Mutations in a minibinder against a Halomonas GntR C-terminal domain-containing protein

The target was a GntR C-terminal domain-containing protein from Halomonas.

Target sequence: MIPQLVREIYAFRYSAEPVVAGLAALAAQAEDIDQLENAFAGMQSTAGSVDSRAEHAEYDVAFHDAAYRASHNLVWRQMGHLLRPSIMALVHRSQHRTDTLDDSLARHRQVLEAIRNRDVNAAENAAREVLRRTATDLGIVSQ

Starting 64-residue binder: MKKRRNMKKMVKNALRILRVMMRFFEEADGETDETKVFLKEAKVTEKDLEEILEELEEELKEEQ

Backbone model:
């Protein structure tokens, strides 16, 4: 992935995903919560092994896609689907630079819990924190 | 209203990143089935976003 594309995808995600998480906190149905929980459980179960890194990335992508879907907004659901390959590429790049997957899991758990609790502000803040750390892991100039 | 102006900005941002991704995949070596599917879906989505943007622009213009 070209470094300029990485920056543009990140900038878009940073502007959109806090909003998406907040909308998900308002709109998520039981099935959406189940999808987020299943994706998170997959991330958790694959976090402890180098051999599972590709599978972990797939669950990470699935978690973010589920958040977009949980917003129940037509624009965001379509964009979430189209962003899947780009988010996969970013997750793979950040996995090589992150300190531990435990810190990543904790940040993603905060997104899930905020959505489950219907806390719009907490969901927005949690999603922003995931992306701020992603910028650090990717070596992008801080936001 | 604020709500429509915010939606317009969000749709313009989505359209911009979609076109960046489309350019990236159009310039990639090798036509895989995944690349073809992405571009087909992206073009449909681009048209939908353009129509939404046009409707928002007309509505904001009529409110003036």
């Amino acid at each position: 992935m070209i470094p300029q594309l990485v920056r543009e995808i990140y900038a878009f995600r940073y502007s959109a995903e806090p909003v998406v998480a907040g909308l998900a906190a308002l709109a998520a149905q039981a099935e959406d919560i189940d999808q987020l929980e299943n994706a998170f459980a997959g991330m958790q179960s694959t976090a402890g092994s180098v051999d599972s890194r590709a599978e972990h990335a797939e669950y990470d992508v699935a978690f973010h896609d589920a958040a977009y879907r949980a917003s129940h907004n037509l624009v965001w659901r379509q964009m979430g689907h189209l962003l899947r390959p780009s988010i996969m590429a970013l997750v793979h790049r950040s996995q090589h630079r992150t300190d531990t997957l435990d810190d990543s899991l904790a940040r993603h758990r905060q997104v899930l819990e905020a959505i489950r609790n219907r806390d719009v502000n907490a969901a927005e803040n949690a999603a922003r924190e995931v992306l701020r750390r992603t910028a650090t892991d990717l070596g992008i100039v801080s936001q | 209203m604020k709500k429509r102006r915010n939606m317009k900005k969000m749709v313009k941002n989505a359209l911009r990143i979609l076109r960046v991704m489309m350019r990236f995949f159009e310039e990639a070596d090798g036509e895989t089935d995944e690349t073809k599917v992405f571009l087909k879906e992206a073009k449909v989505t681009e048209k939908d976003l353009e129509e939404i943007l046009e409707e928002l622009e007309e509505e904001l213009k009529e409110e003036q």

All structures and binding outcomes here are computed predictions, with no experimental measurements behind them.

In design 1, mutating binder Ala42 to Phe weakened predicted binding relative to the incumbent, the best design so far and at this point the starting sequence. Ala42, in the second helix, had only grazed target Leu82. The mutant could not be placed on the target with confidence, perhaps because the site had no room for an aromatic ring.

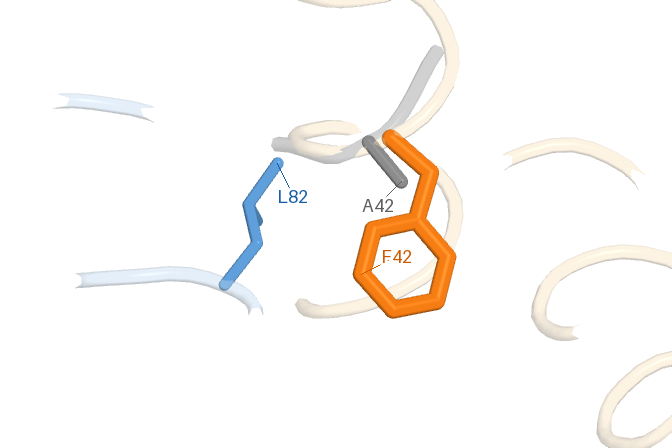
Binder Ala42 to Phe beside target Leu82, with the old side chain in gray, the new one in orange and target residues in blue. Each close-up shows one of several predicted models, with close polar atoms joined by dashes; the text counts only contacts that most of the models share.

Design 2 combined Met10 to Ser, Ala14 to Lys, Phe24 to Leu and Ile52 to Val, and was predicted to be inferior to the incumbent. In the first helix, Met10 had packed against target Trp76, Ala14 against Phe12 and Met79, and Phe24 against Ile2 and Leu5; Ile52, in the second, had brushed Val75. No reliable pose emerged. A lysine between nonpolar residues was a plausible liability, but was not tested separately.

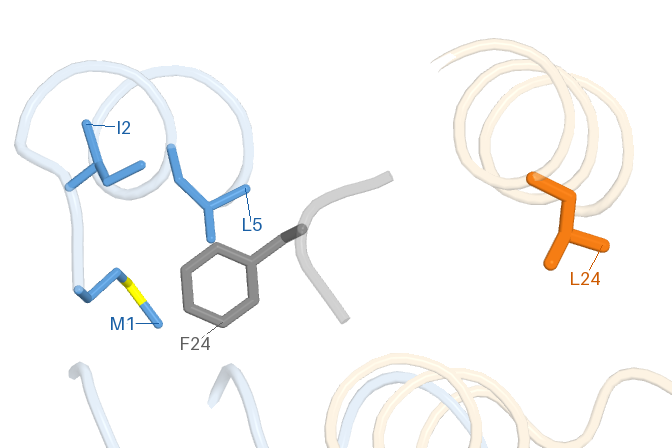
Binder Phe24 to Leu near target Met1, Ile2 and Leu5, with the variant overlaid on the earlier pose.

Design 3 carried Met10 to Ala alone, which was unfavorable for modelled binding. The methionine had rested on target Trp76, and shortening it left the binder without a well-defined position on the target in this sequence background.

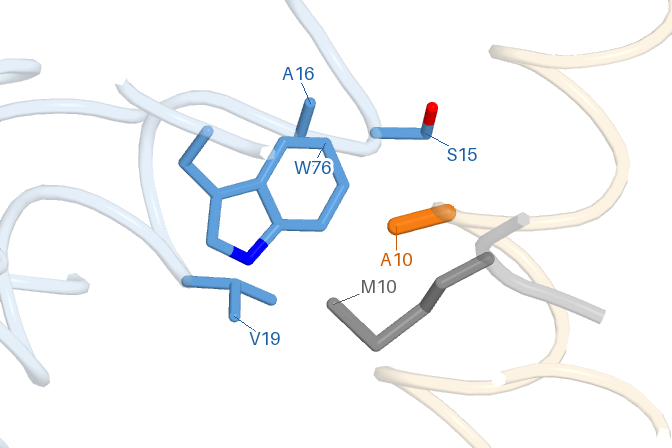
Binder Met10 to Ala with target Ser15, Ala16, Val19 and Trp76.

For design 4, with Arg4 to Leu, Val20 to Leu, Met21 to Gln and Phe24 to Leu, computed binding decreased. Arg4 had made no lasting contact, Val20 had skimmed target Leu5, Met21 had lain against Ile9 and Leu83, and Phe24 against Ile2 and Leu5. The new pose was uncertain. A polar amide may have suited the hydrophobic site of Met21 poorly, although any of the mutations could have contributed.

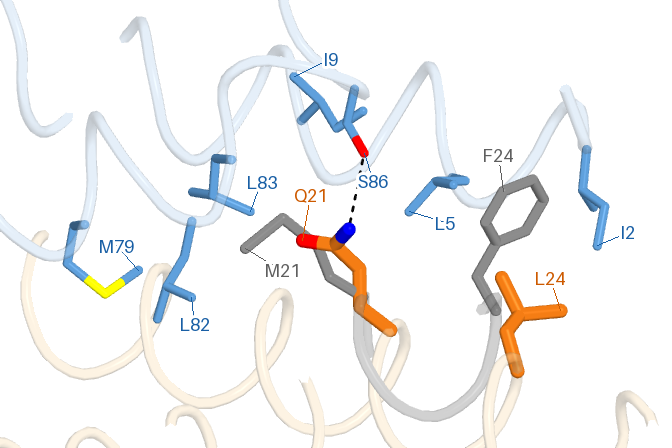
Binder Met21 to Gln and Phe24 to Leu among target Ile2, Leu5, Ile9, Met79, Leu82 and Leu83.

In design 5, Phe24 to Leu by itself probably lowered affinity, according to the model. The ring had covered target Ile2 and Leu5, and the smaller leucine gave no dependable complex. At this stage the interface may have had little packing to spare.

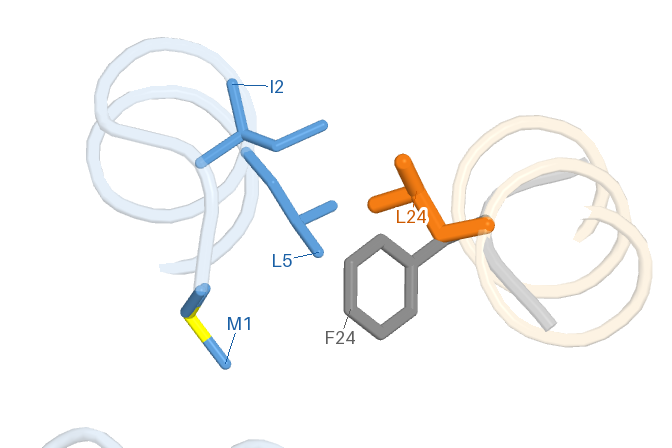
Binder Phe24 to Leu beside target Met1, Ile2 and Leu5, with the variant superposed on the earlier pose.

Design 6 paired Lys2 to Arg with Met10 to Ala and greatly strengthened predicted binding, becoming the incumbent. Ala10 sat against target Ser15 and Ala16 as well as Trp76, suggesting that a short side chain let the helix approach closely. Binder Lys3 gained a hydrogen bond to target Asn121 and a salt bridge with Glu124, and Met7 reached target Val19, while Met21 lost its contact with Ile9. Only Arg2 distinguished this sequence from design 3, yet neither lysine nor arginine there engaged the target steadily, so the contacts did not explain its effect.

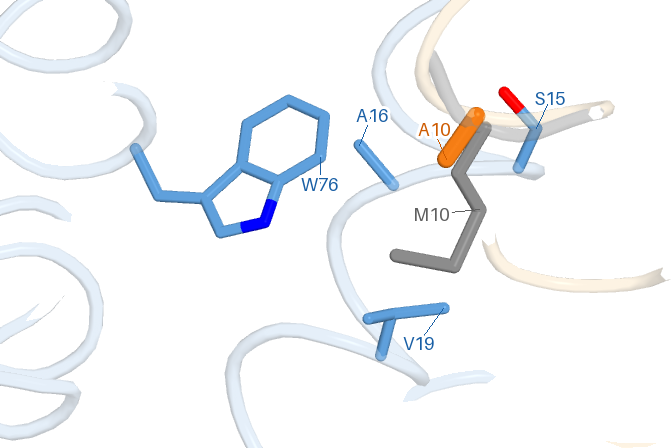
Binder Met10 to Ala against target Ser15, Ala16, Val19 and Trp76, with the old binder laid onto the new pose.

In design 7, Leu49 to Ala made the binder far inferior to the incumbent in predicted binding. Leu49 had packed against target Val75, and no convincing pose survived its truncation. In this background, the leucine probably supplied nonpolar cover that held the second helix in place.

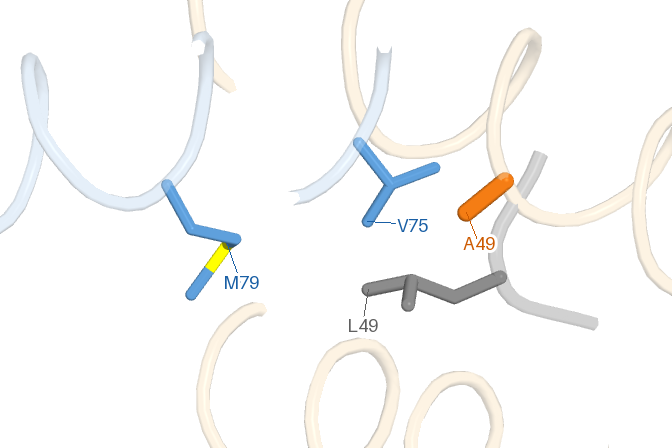
Binder Leu49 to Ala near target Val75 and Met79.

Design 8, with Ala14 to Tyr and Ile17 to Lys, was highly unfavorable for computed binding. Ala14 had nestled among target Phe12, Trp76 and Met79, and Ile17 among Glu8, Ile9, Phe12 and Leu83. The mutant had no trustworthy placement. Crowding by the tyrosine or burial of the lysine's charge could each have been responsible.

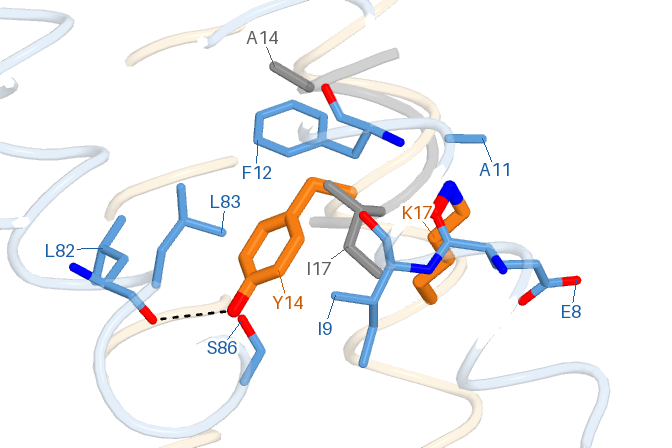
Binder Ala14 to Tyr and Ile17 to Lys with target Glu8, Ile9, Ala11, Phe12, Leu82 and Leu83.

For design 9, comprising Val11 to Leu, Asn13 to Ile, Arg16 to Leu and Thr45 to Ser, predicted binding fell sharply. Val11 had contacted target Trp76, and Thr45 had packed against Gln78, Met79 and Leu82. Asn13 had hydrogen-bonded to target Ser15 and the backbone of Ala11, while Arg16 had formed a salt bridge with Glu8. Isoleucine and leucine cannot make those polar interactions, which may partly explain why no clear pose was found.

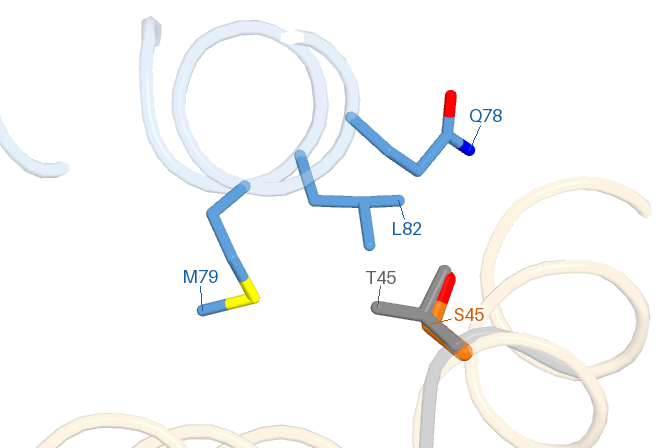
Binder Thr45 to Ser beside target Gln78, Met79 and Leu82, with the variant overlaid on the earlier pose.

In design 10, Met7 to Glu, Arg16 to Lys, Leu18 to Trp and Thr45 to Leu together probably lowered affinity by a wide margin, according to the model. Met7 had lain on target Val19 and Trp76, an unpromising place for a carboxylate. Lys16 retained the charge that had paired with target Glu8, but Trp18 and Leu45 both added bulk near Met79 and Leu82. With the pose unresolved, these effects could not be separated.

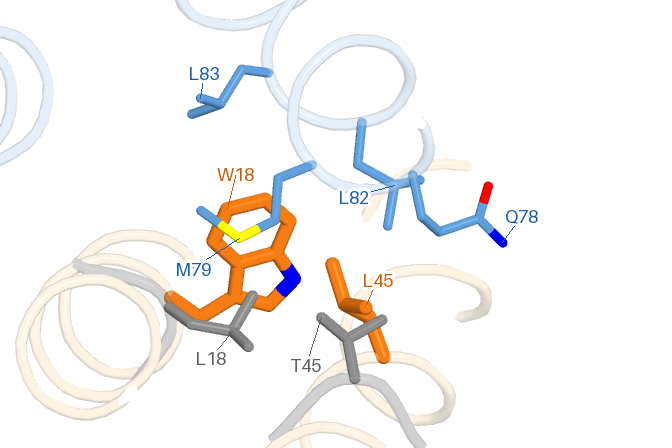
Binder Leu18 to Trp and Thr45 to Leu near target Gln78, Met79, Leu82 and Leu83.

In design 11, Ala14 to Pro severely weakened predicted binding. The alanine had fitted against target Phe12, Trp76 and Met79, whereas the proline variant did not dock convincingly. Proline lacks a backbone amide hydrogen and probably distorted the first helix in the middle of its binding face.

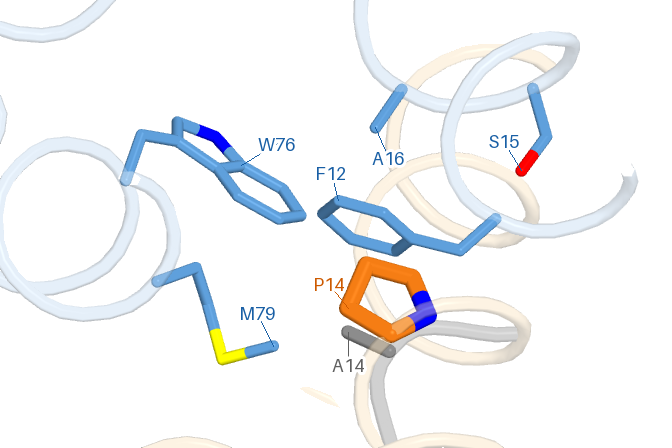
Binder Ala14 to Pro among target Phe12, Ser15, Ala16, Trp76 and Met79, with the variant superposed on the earlier pose.

Design 12 combined Asn13 to Val with Leu18 to Val and was expected to bind far less well than the incumbent. Valine could not reproduce the hydrogen bonds from Asn13 to target Ala11 and Ser15, and Leu18 had only lightly touched Met79 and Leu82. The pose was again doubtful. The missing hydrogen bonds were a likely factor, as was valine's modest helix propensity.

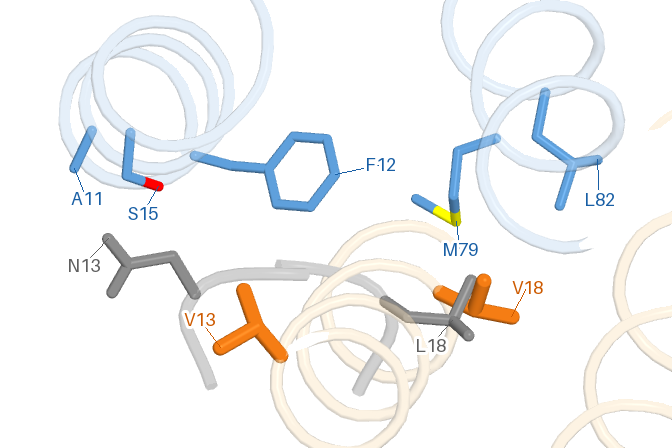
Binder Asn13 to Val and Leu18 to Val with target Ala11, Phe12, Ser15, Met79 and Leu82.

In design 13, Ile52 to Met was highly favorable for predicted binding and gave a new incumbent, which retained Arg2 and Ala10. Both side chains packed against target Val75, so the contacts alone did not account for the gain. The longer, unbranched methionine may have adapted better to that surface or better supported the helix.

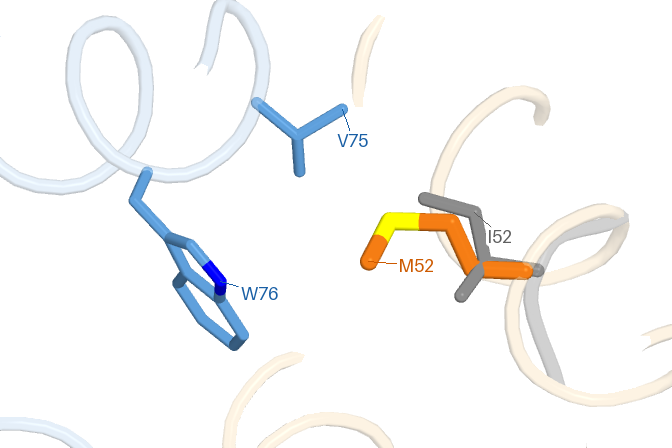
Binder Ile52 to Met beside target Val75 and Trp76.

For design 14, with Lys3 to Arg, Val20 to Leu, Asp48 to Asn and Leu49 to Ala, computed binding increased, and all four mutations passed into the incumbent. Arg3 preserved the bonds to target Asn121 and Glu124. Leu20 packed against target Gln4, Leu5 and Glu8, where valine had barely reached Leu5. Asn48 hydrogen-bonded to target Gln78, whereas aspartate had rested on Val75. Ala49 gave up most of its contact with Val75, a truncation that had been costly in design 7; Met52 or the accompanying mutations may have compensated. No single mutation could be credited.

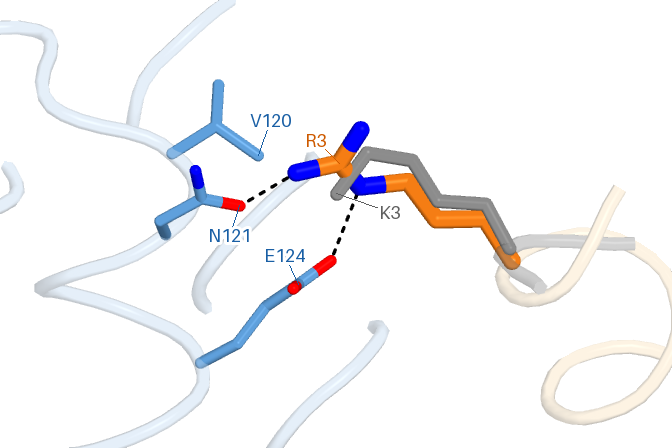
Binder Lys3 to Arg near target Val120, Asn121 and Glu124.

In design 15, Val11 to Ala probably left modelled affinity about the same, and the incumbent was kept. Alanine only grazed target Trp76, which valine had packed against, and binder Met7 also lost contact with that ring. These contacts appeared dispensable here.

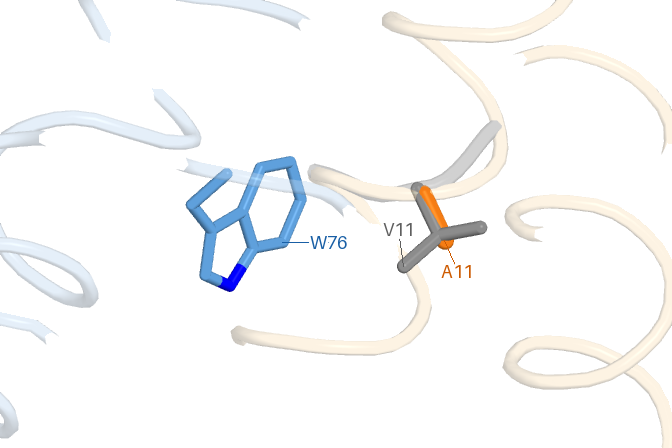
Binder Val11 to Ala beside target Trp76.

In design 16, Val11 to Ala together with Phe24 to Leu left predicted binding essentially unchanged, and neither was adopted. Packing against target Trp76 thinned as before, while Leu24 contacted target Ile2 and Leu5, where phenylalanine had reached only Ile2. In contrast to design 5, leucine was tolerated, perhaps because the interface was now better anchored elsewhere.

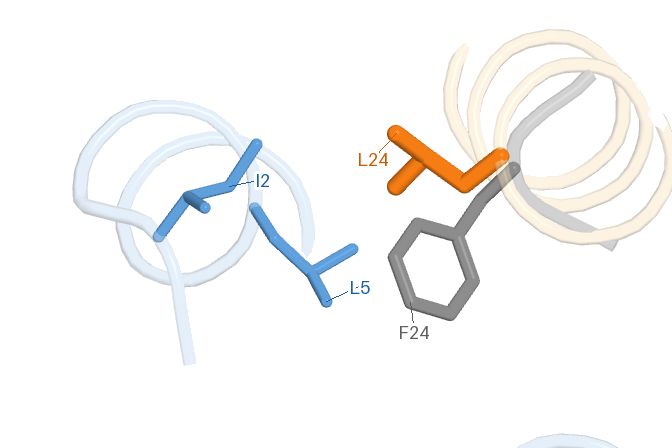
Binder Phe24 to Leu with target Ile2 and Leu5.

Design 17 carried Ala10 to Gly, Phe24 to Tyr, Glu41 to Tyr and Thr45 to Val, and was predicted to be inferior to the incumbent. Gly10 barely met the target surface that alanine had filled, while Tyr24 stayed on target Ile2. Tyr41 exchanged a hydrogen bond to target His81 for packing against Gln78, His81 and Leu82. Val45 lost the hydrogen bond to target Gln78 and the contact with Leu82, and Arg3 lost its hydrogen bond to Asn121. Binder Lys9 gained packing against target Ser15, as did Leu18 and Met21 against Leu82, but this apparently did not offset the losses.

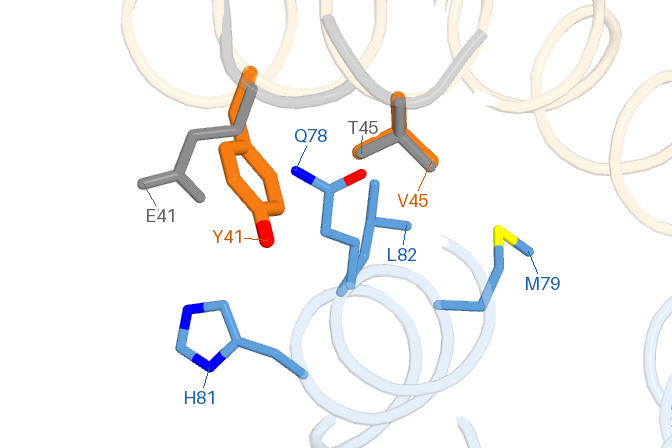
Binder Glu41 to Tyr and Thr45 to Val near target Gln78, Met79, His81 and Leu82.

The best overall was design 14, which had a confidently modelled interface and far better predicted binding than the starting binder. It carried Lys2 to Arg, Lys3 to Arg, Met10 to Ala, Val20 to Leu, Asp48 to Asn, Leu49 to Ala and Ile52 to Met.

Final binder sequence: MRRRRNMKKAVKNALRILRLMMRFFEEADGETDETKVFLKEAKVTEKNAEEMLEELEEELKEEQ

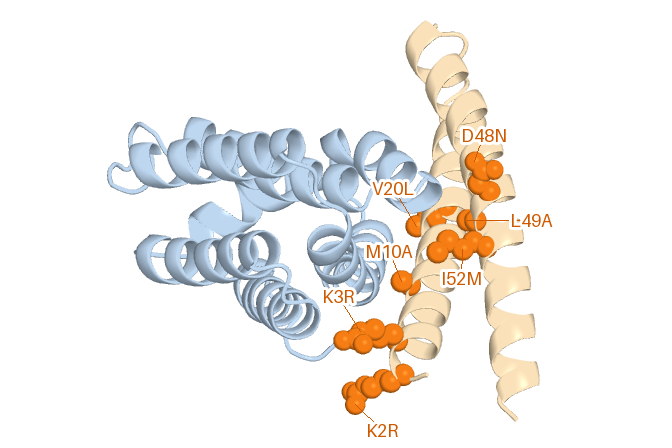
The final complex, with the target in pale blue, the binder in pale orange and side chains that differ from the start as orange spheres.

Taken together, the predictions favored a first helix with small side chains at its center: Ala10, in the presence of Arg2, against target Ser15, Ala16 and Trp76, and Ala14 against Phe12 and Met79. Larger nonpolar residues flanked them, with Met7 on target Val19, Leu23 and Trp76, Ile17 on Ile9 and Phe12, Leu20 on Leu5, and Met21 on Leu83. Polar partners completed this face: a basic residue at binder position 3 for target Asn121 and Glu124, Asn13 for Ser15 and the Ala11 backbone, and Arg16 for Glu8. On the second helix, the predictions favored Met52 against target Val75 and Trp76, and the best design also placed Phe38 on Leu82 and hydrogen-bonded Glu41 to His81 and Thr45 and Asn48 to Gln78.

The predictions argued against proline at binder position 14 and phenylalanine at 42. Less certainly, because the mutations came in groups, they disfavored bulk at 14, charge at 7, 14 or 17, glycine at 10, and nonpolar replacements for the hydrogen-bonding residues. Smaller side chains at 24 and 49 were costly in earlier backgrounds and tolerated only once the binder had changed elsewhere.